Designing an antibody against a Deinococcus acetyltransferase-like protein

The site on this Deinococcus acetyltransferase-like protein poses a problem of mixed chemistry. Its strands and neighboring loop set acidic side chains among basic, aromatic and aliphatic ones, so a binder must cover nonpolar surface while accommodating charges. All structures and binding effects here are computed estimates, and none has been tested by experiment.

The target sequence: MTGDLQVRNDAAQSRYELTQGGEVLGYAEYEAQGDTLDFTHTQVSEEHQGEGLGERLVRGALDDVRAQGQKVIASCPFVGSFIRKHAEYGDLLA

The starting antibody Fv: VH: QVQLKESGPGLVAPSQSLSITCTVSGLSLTDYRFNWVRQPPGKGLEWLGMILSPLLKDYNSTLKSRLSISKDNSKSQIFLKMNSLQTIDDARYYCVRPEGGRKYYMYWGQGTLVTVSA VL: QAVVTQESALTTSPGETVTLTCRSSTGDVTGGLGVNWVQEKPDHLFTGLIGAKGNLQPGVPARFSGSLIGDKAALTITGAQTEDEAIYFCALHLGFFFVFGGGTKLTVL

Folding the sequences together gives this model.
């Protein structure tokens, strides 16, 4: 069962997680500042680099940020680059 | 109260493998990163690697070919295995837990001494 | 490969304010990573003092504080006490990769 990638917010750890079969493959850490999430560090499994997992993670995280009515600061270069490439998320920038 | 306790073999013969266990109490392992760090006698600290999940691990690049880190959530244990030990691997080995969230705190075990000798 | 530099030794007296510094050859990390501070006391006991973002760890005395000055990190002890005599390491947080400084031996006389 390899097709069930999920992105979830682990608020206790202040990070979004990308999981496969319940196992974490990567995460995007954030600092919450009221209704704004400052994404500070993104990390993805070295063994799966080049598979688009970082983009899948950030897309899932930003979709959830939008669903929650929140805004984003992209201190993490990966998240900033993602938003520059995917203009549909530009309105989330604080 | 979260506690980390390392246990290992004490003495290891040259060329043999080292296995160290970090037993964690007061915390579910599933959501937390764990690191291994060592300190050779009279020297500074060297980061060895980390694990968050079976699918998310990383290792010190100079030691990567000899290292394996794993964890067993049901036993609340994290494992370090190192192959082909030599006297340069004499050290106190520590299990270190970064705090969850964005503050990146560090919590340290007491360490376990490993000596490589005949 | 990053090189992390600390003073090898510093001496202070009880009640004095002392500042230890930590510099990285790679500079500060974009994206909010930073420098941890840890204390080593006799029998090789390590205690985290300051998280990578400069926050005091829970349970650590309020006389300890962390700051960032340009591409350097600083650990300040305001009103040093004799039990603060220890070796202090900084750790540069480079994502998954940590690089430790060589440690500063603080003597309190």
């Amino acid at each position: 069962m390899t097709g069930d990638l999920q992105v979830r917010n682990d608020a206790a750890q202040s990070r979004y997680e990308l999981t496969q079969g319940g196992e974490v493959l990567g995460y995007a850490e954030y600092e919450a500042q009221g209704d704004t999430l400052d994404f500070t560090h993104t990390q993805v499994s070295e063994e799966h680099q080049g598979e688009g997992l970082g983009e899948r993670l950030v897309r899932g995280a930003l979709d959830d940020v939008r669903a929650q009515g929140q805004k984003v600061i992209a201190s993490c270069p990966f998240v900033g680059s993602f938003i520059r490439k995917h203009a549909e998320y530009g309105d989330l920038l604080a | 109260q979260v506690q980390l306790k390392e246990s290992g073999p004490g003495l290891v013969a040259p060329s043999q493998s080292l296995s160290i266990t970090c037993t964690v109490s007061g915390l579910s392992l599933t959501d937390y990163r764990f690191n291994w760090v060592r300190q050779p006698p009279g020297k500074g600290l060297e980061w060895l690697g980390m694990i968050l999940s079976p699918l998310l691990k990383d290792y010190n690049s100079t030691l990567k070919s000899r290292l394996s880190i794993s964890k067993d959530n049901s036993k609340s244990q994290i494992f370090l295995k190192m192959n082909s030990l030599q006297t340069i691997d004499d050290a106190r080995y520590y299990c270190v837990r970064p705090e969850g969230g964005r503050k990146y705190y560090m919590y340290w075990g007491q360490g376990t001494l490993v000596t490589v000798s005949a | 490969q990053a090189v992390v530099t600390q003073e090898s030794a510093l001496t202070t007296s009880p009640g004095e304010t002392v500042t230890l510094t930590c510099r990285s050859s790679t500079g500060d990390v974009t994206g909010g990573l930073g420098v941890n501070w840890v204390q080593e006391k006799p029998d090789h006991l390590f205690t985290g003092l300051i998280g990578a973002k400069g926050n005091l760890q829970p349970g650590v005395p309020a006389r300890f504080s962390g700051s960032l000055i340009g591409d350097k990190a600083a650990l300040t002890i305001t009103g040093a006490q004799t039990e603060d005599e220890a070796i202090y390491f900084c750790a540069l947080h480079l994502g998954f990769f940590f690089v430790f400084g060589g440690g500063t031996k603080l003597t309190v006389l």

Residues are numbered sequentially along each chain, not by an antibody scheme. Each step mutates the template, meaning the best design so far.

Where does heavy-chain L52K stand relative to the template in predicted binding? Behind it. This CDR-H2 leucine rests against target R15, V24 and Y27, whereas the lysine variant cannot be placed reliably. Trading a branched nonpolar side chain for a positive charge beside R15 is a plausible cause.

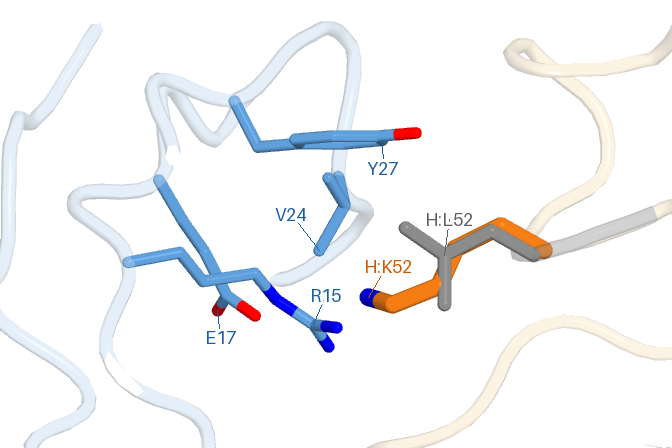
Heavy-chain L52K laid onto the earlier pose, with the old side chain gray, the new one orange, and target R15, V24 and Y27 blue. Each close-up shows one of several predicted models, with close polar atoms joined by dashes; some don't hold up in repeat predictions, and the text doesn't count them.

Is the variant with heavy-chain R33E, L52M and L55K plus light-chain G32T predicted to bind more tightly? No, binding is expected to be weaker. Heavy-chain R33 forms a salt bridge with target E29, and both leucines cover target surface, while the light-chain glycine has no lasting contact. The variant's position is uncertain. Charge reversal beside E29 is suspect, but no mutation is isolated.

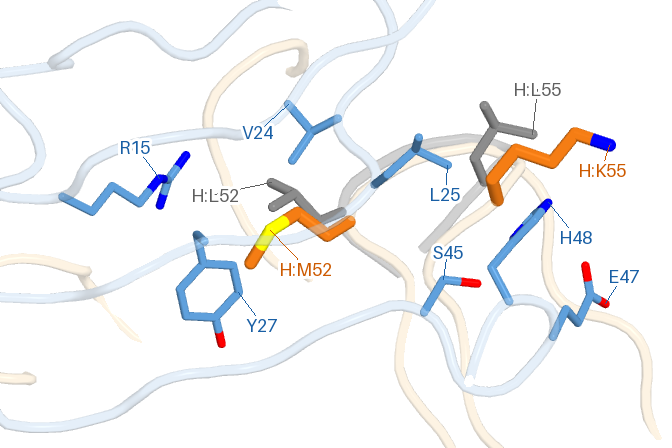
Heavy-chain L55K and L52M laid onto the earlier pose, near target R15, V24, L25, Y27 and S45.

What does heavy-chain L56D do to predicted affinity? It lowers it. The CDR-H2 leucine lies across target V24, L25, G26, Y27 and S45, and with aspartate no dependable arrangement emerges. Burying a carboxylate on this largely nonpolar patch probably costs hydration with little in return.

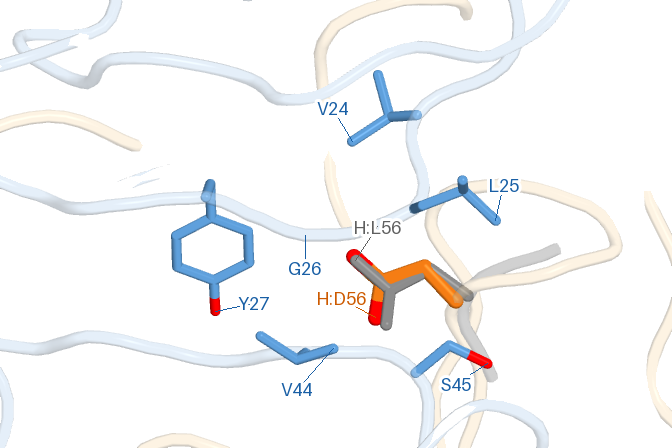
Heavy-chain L56D laid onto the earlier pose, near target V24, L25, G26, Y27 and S45.

Are heavy-chain R33Y and R102Q with light-chain T30W predicted to be affinity-enhancing, affinity-reducing or neutral? Affinity-reducing. The arginines pair with target E29 and E31 respectively, and the threonine has no stable contact. Removing both salt bridges may explain the loss, though the variant is too poorly placed to tell.

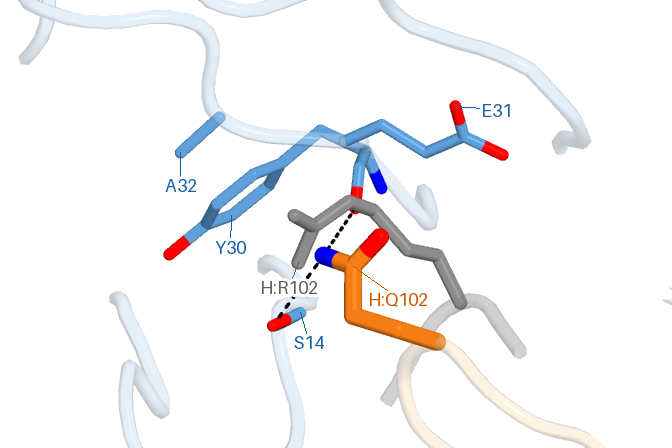
Heavy-chain R102Q near target S14, Y30, E31 and A32.

What is the net effect of heavy-chain L29I on predicted binding? A net gain, and it enters the template. Neither side chain at this CDR-H1 position steadily touches the target. Elsewhere, heavy-chain L56 reaches target V44, heavy-chain Y104 hydrogen-bonds to target T40, and light-chain L33 also meets T40. The effect appears indirect, perhaps through altered loop packing.

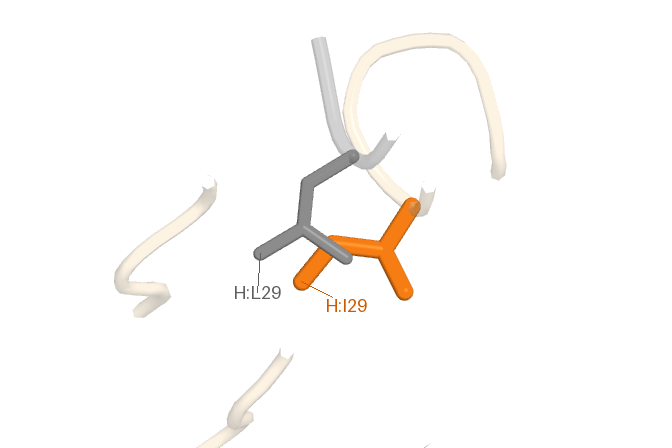
Heavy-chain L29I, with no target residue close enough to draw.

Where does heavy-chain L52G with light-chain K53M and F96Y stand in predicted binding? Far behind the template. Glycine removes the side chain facing target R15, V24 and Y27, methionine cannot keep the lysine's salt bridge to target E31, and tyrosine adds a hydroxyl to a ring beside target H41 and Q43. Without a trustworthy model, their shares are unknown.

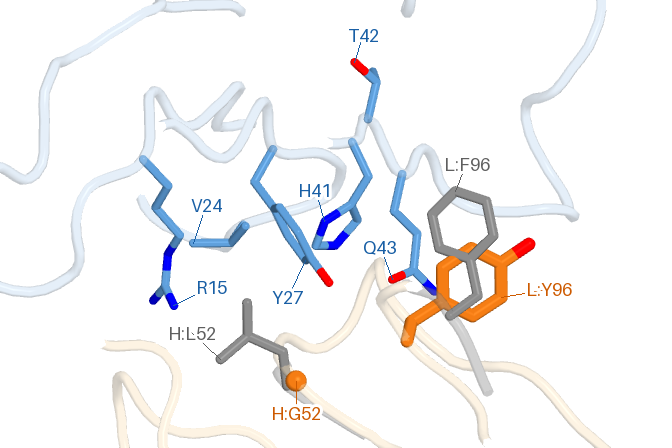
Light-chain F96Y and heavy-chain L52G laid onto the earlier pose, near target R15, V24, Y27, H41 and Q43.

Do heavy-chain M50L, L56I, G100S and Y104E together tighten predicted binding? No, it is much weaker. In the template, M50 grazes target Y27, L56 spans the patch around target V24, G100 brushes target E29, and Y104 hydrogen-bonds to target T40. The variant finds no clear placement. An added glutamate may suit this acidic region poorly, but it is not tested alone.

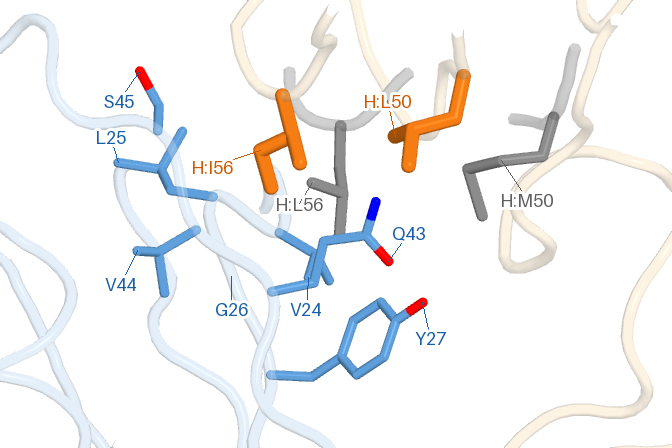
Heavy-chain L56I and M50L near target V24, L25, Y27, Q43 and V44.

What do heavy-chain D31N, L56I and K103S with light-chain L33D do to predicted affinity? They lower it sharply, and the binding position becomes uncertain. Heavy-chain D31 touches target Q13 and R15, heavy-chain L56 covers its broad patch, and heavy-chain K103 has no regular partner. Light-chain L33 rests on target T40 and H41, where aspartate might be costly to bury. No single cause can be identified.

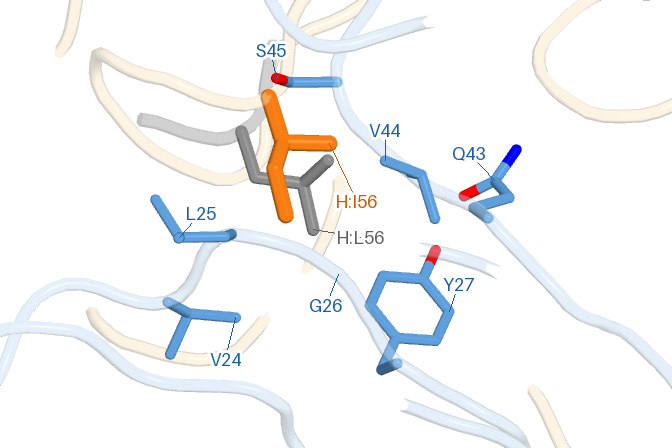
Heavy-chain L56I near target V24, L25, Y27, Q43 and V44.

Is heavy-chain G100M predicted to be affinity-enhancing, affinity-reducing or neutral? Affinity-reducing. This CDR-H3 glycine just brushes target E29, while methionine gains no lasting contact. The antibody shifts, and heavy-chain L56 loses target G26 and V44. The loop may need glycine's small size or flexibility.

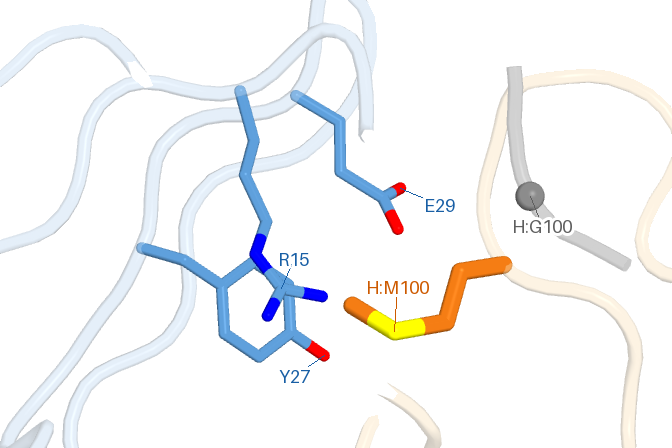
Heavy-chain G100M near target R15, Y27 and E29.

What is the net effect of heavy-chain L52E, L55A and L56Y on predicted binding? A large net loss. Together these CDR-H2 leucines cover target R15, E23 through Y27, and Q43 through S45. Making one charged, one smaller and one bulkier probably spoils that fit, although the variant has no reliable structure to confirm it.

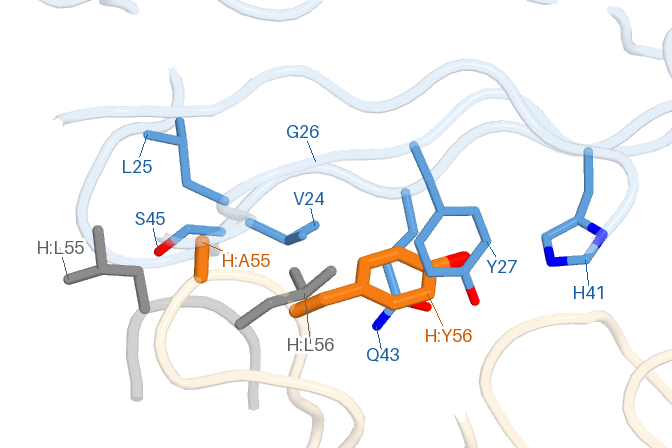
Heavy-chain L56Y and L55A laid onto the earlier pose, near target V24, L25, Y27, Q43 and S45.

Where do heavy-chain L55Y, L56I and R102P with light-chain F96T stand in predicted binding? Ahead of the template, so all four are carried forward. Heavy-chain Y55 keeps the contacts with target E23, L25 and S45 and extends to E47 and H48, plausibly through its larger ring. The isoleucine retains most of the leucine's patch, and the threonine keeps target Q43 but loses H41.

The proline replaces an arginine that by now only skims target E31, and neighboring heavy-chain G101 gains a backbone hydrogen bond to target S14. Credit belongs to the group, and L56I evidently need not doom a design, despite appearing in two earlier losses.

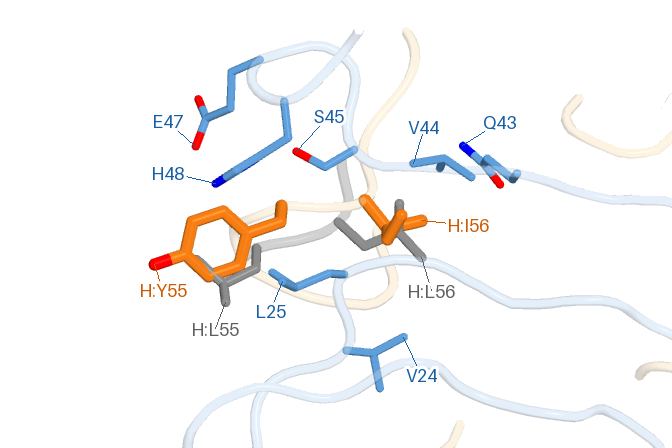
Heavy-chain L56I and L55Y near target V24, L25, V44, E47 and H48.

On this template, is heavy-chain G100M predicted to bind more tightly? No, binding is expected to be much weaker. The glycine lies lightly against target E29, but methionine meets target A67 and Q68 in a different binding arrangement. Again, bulk here appears incompatible with the existing fit.

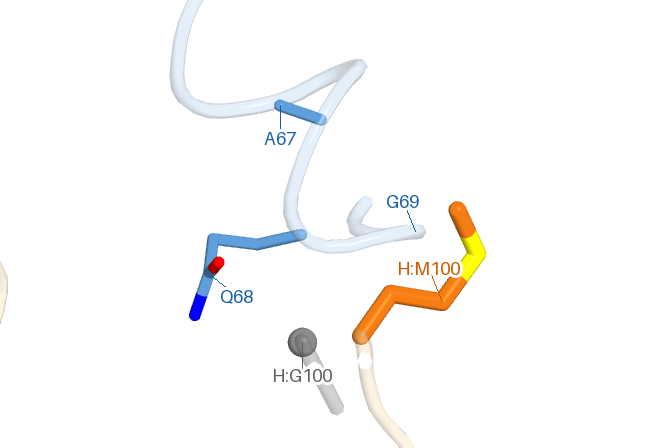
Heavy-chain G100M near target A67, Q68 and G69, with the old binder laid onto the new pose.

What do heavy-chain P54R and G101Y with light-chain G34R do to predicted affinity? They raise it, and all three join the template. Heavy-chain Y101 trades glycine's backbone hydrogen bond to target S14 for contact with S14, E31 and A32 and a hydrogen bond to the A32 backbone. Heavy-chain R54 keeps touching target E23 and adds a hydrogen bond through its own backbone. Light-chain R34 newly grazes target E29, E31 and T40.

Heavy-chain Y55 loses its hydrogen bond to target S45. The added ring and positive charge near glutamates may outweigh this, but their contributions cannot be separated.

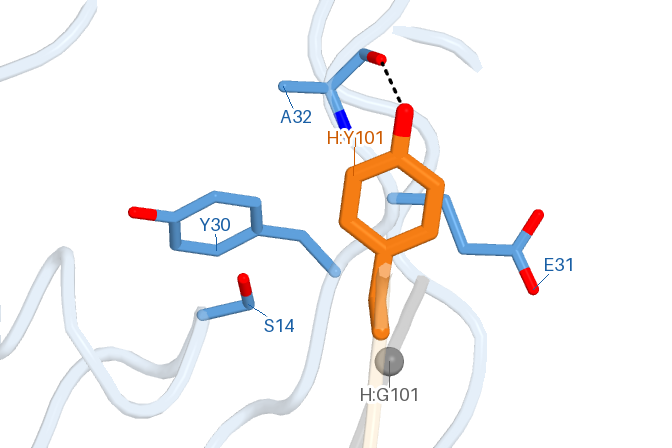
Heavy-chain G101Y near target S14, Y30, E31 and A32.

Is heavy-chain Y32L predicted to be affinity-enhancing, affinity-reducing or neutral? Strongly affinity-reducing. The CDR-H1 tyrosine sits against target Q13, which leucine scarcely reaches, and heavy-chain D31 loses its Q13 contact too. The broad ring seems to secure this end of the interface.

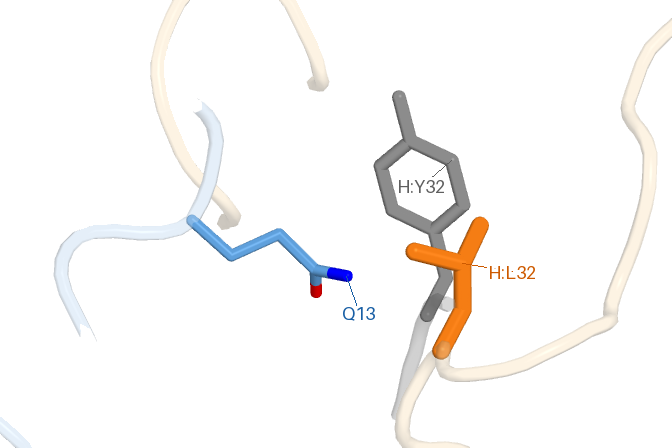
Heavy-chain Y32L beside target Q13.

What is the net effect of heavy-chain D31N, I56L and Y101G with light-chain G31D on predicted binding? A large net loss. Asparagine removes a negative charge near target D10 and E17 and adds hydrogen bonds, leucine trades target Q43 and V44 for G26 and S45, and the light-chain position stays out of contact. Glycine gives up the ring's contacts for a backbone bond to target Q13, and heavy-chain K64 loses its salt bridge to target E46. The new hydrogen bonds apparently do not compensate.

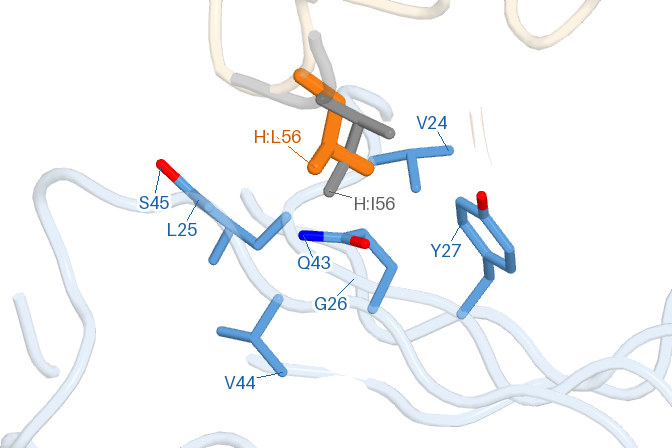
Heavy-chain I56L near target V24, L25, G26, Y27 and S45.

Where do heavy-chain D31G, G100M and Y101G stand in predicted binding? Far behind the template. G31 makes backbone hydrogen bonds to target Q13 and R15, M100 meets Q13, and G101 only skims that region. Heavy-chain I56 loses target Y27 and V44, and heavy-chain K64 loses target E46. G100M is unfavorable even alone, so the other two cannot be judged separately.

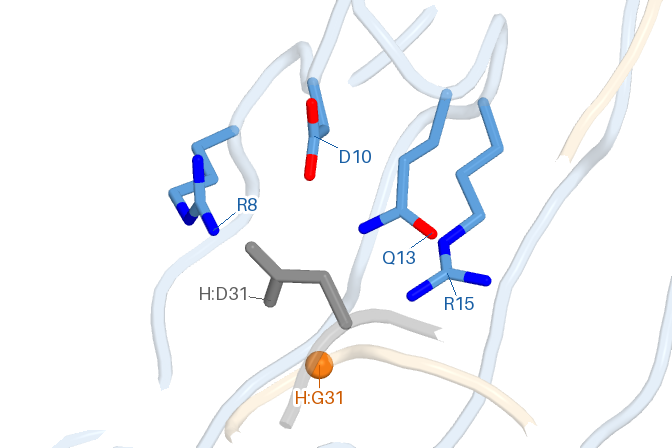
Heavy-chain D31G near target R8, D10, Q13 and R15.

The best design carries heavy-chain L29I, P54R, L55Y, L56I, G101Y and R102P with light-chain G34R and F96T. It is predicted to bind far better than the start, with moderate confidence in its modeled interface.

Its sequence: VH: QVQLKESGPGLVAPSQSLSITCTVSGLSITDYRFNWVRQPPGKGLEWLGMILSRYIKDYNSTLKSRLSISKDNSKSQIFLKMNSLQTIDDARYYCVRPEGYPKYYMYWGQGTLVTVSA VL: QAVVTQESALTTSPGETVTLTCRSSTGDVTGGLRVNWVQEKPDHLFTGLIGAKGNLQPGVPARFSGSLIGDKAALTITGAQTEDEAIYFCALHLGTFFVFGGGTKLTVL

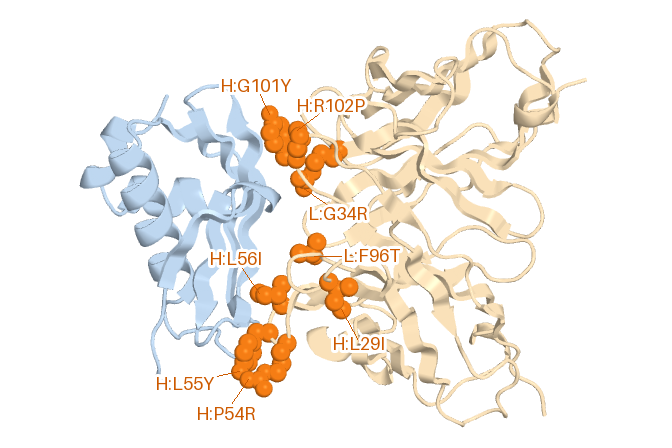
The final complex, with the target pale blue, the binder pale orange, and side chains that differ from the start as orange spheres.

For this target, the predictions favor branched nonpolar side chains at heavy-chain 52 and 56, covering the surface around target V24 and Y27, and isoleucine at heavy-chain 29 as indirect support. They favor tyrosine at heavy-chain 32 against target Q13. Tyrosines at heavy-chain 55, reaching target H48, and heavy-chain 101, reaching target A32, also feature, though each is supported only in combination.

The favored model pairs heavy-chain R33, light-chain K53 and heavy-chain K64 with target E29, E31 and E46 respectively. The predictions argue against lysine at heavy-chain 52, aspartate at 56, losing the ring at 32, and replacing glycine 100 with bulky methionine.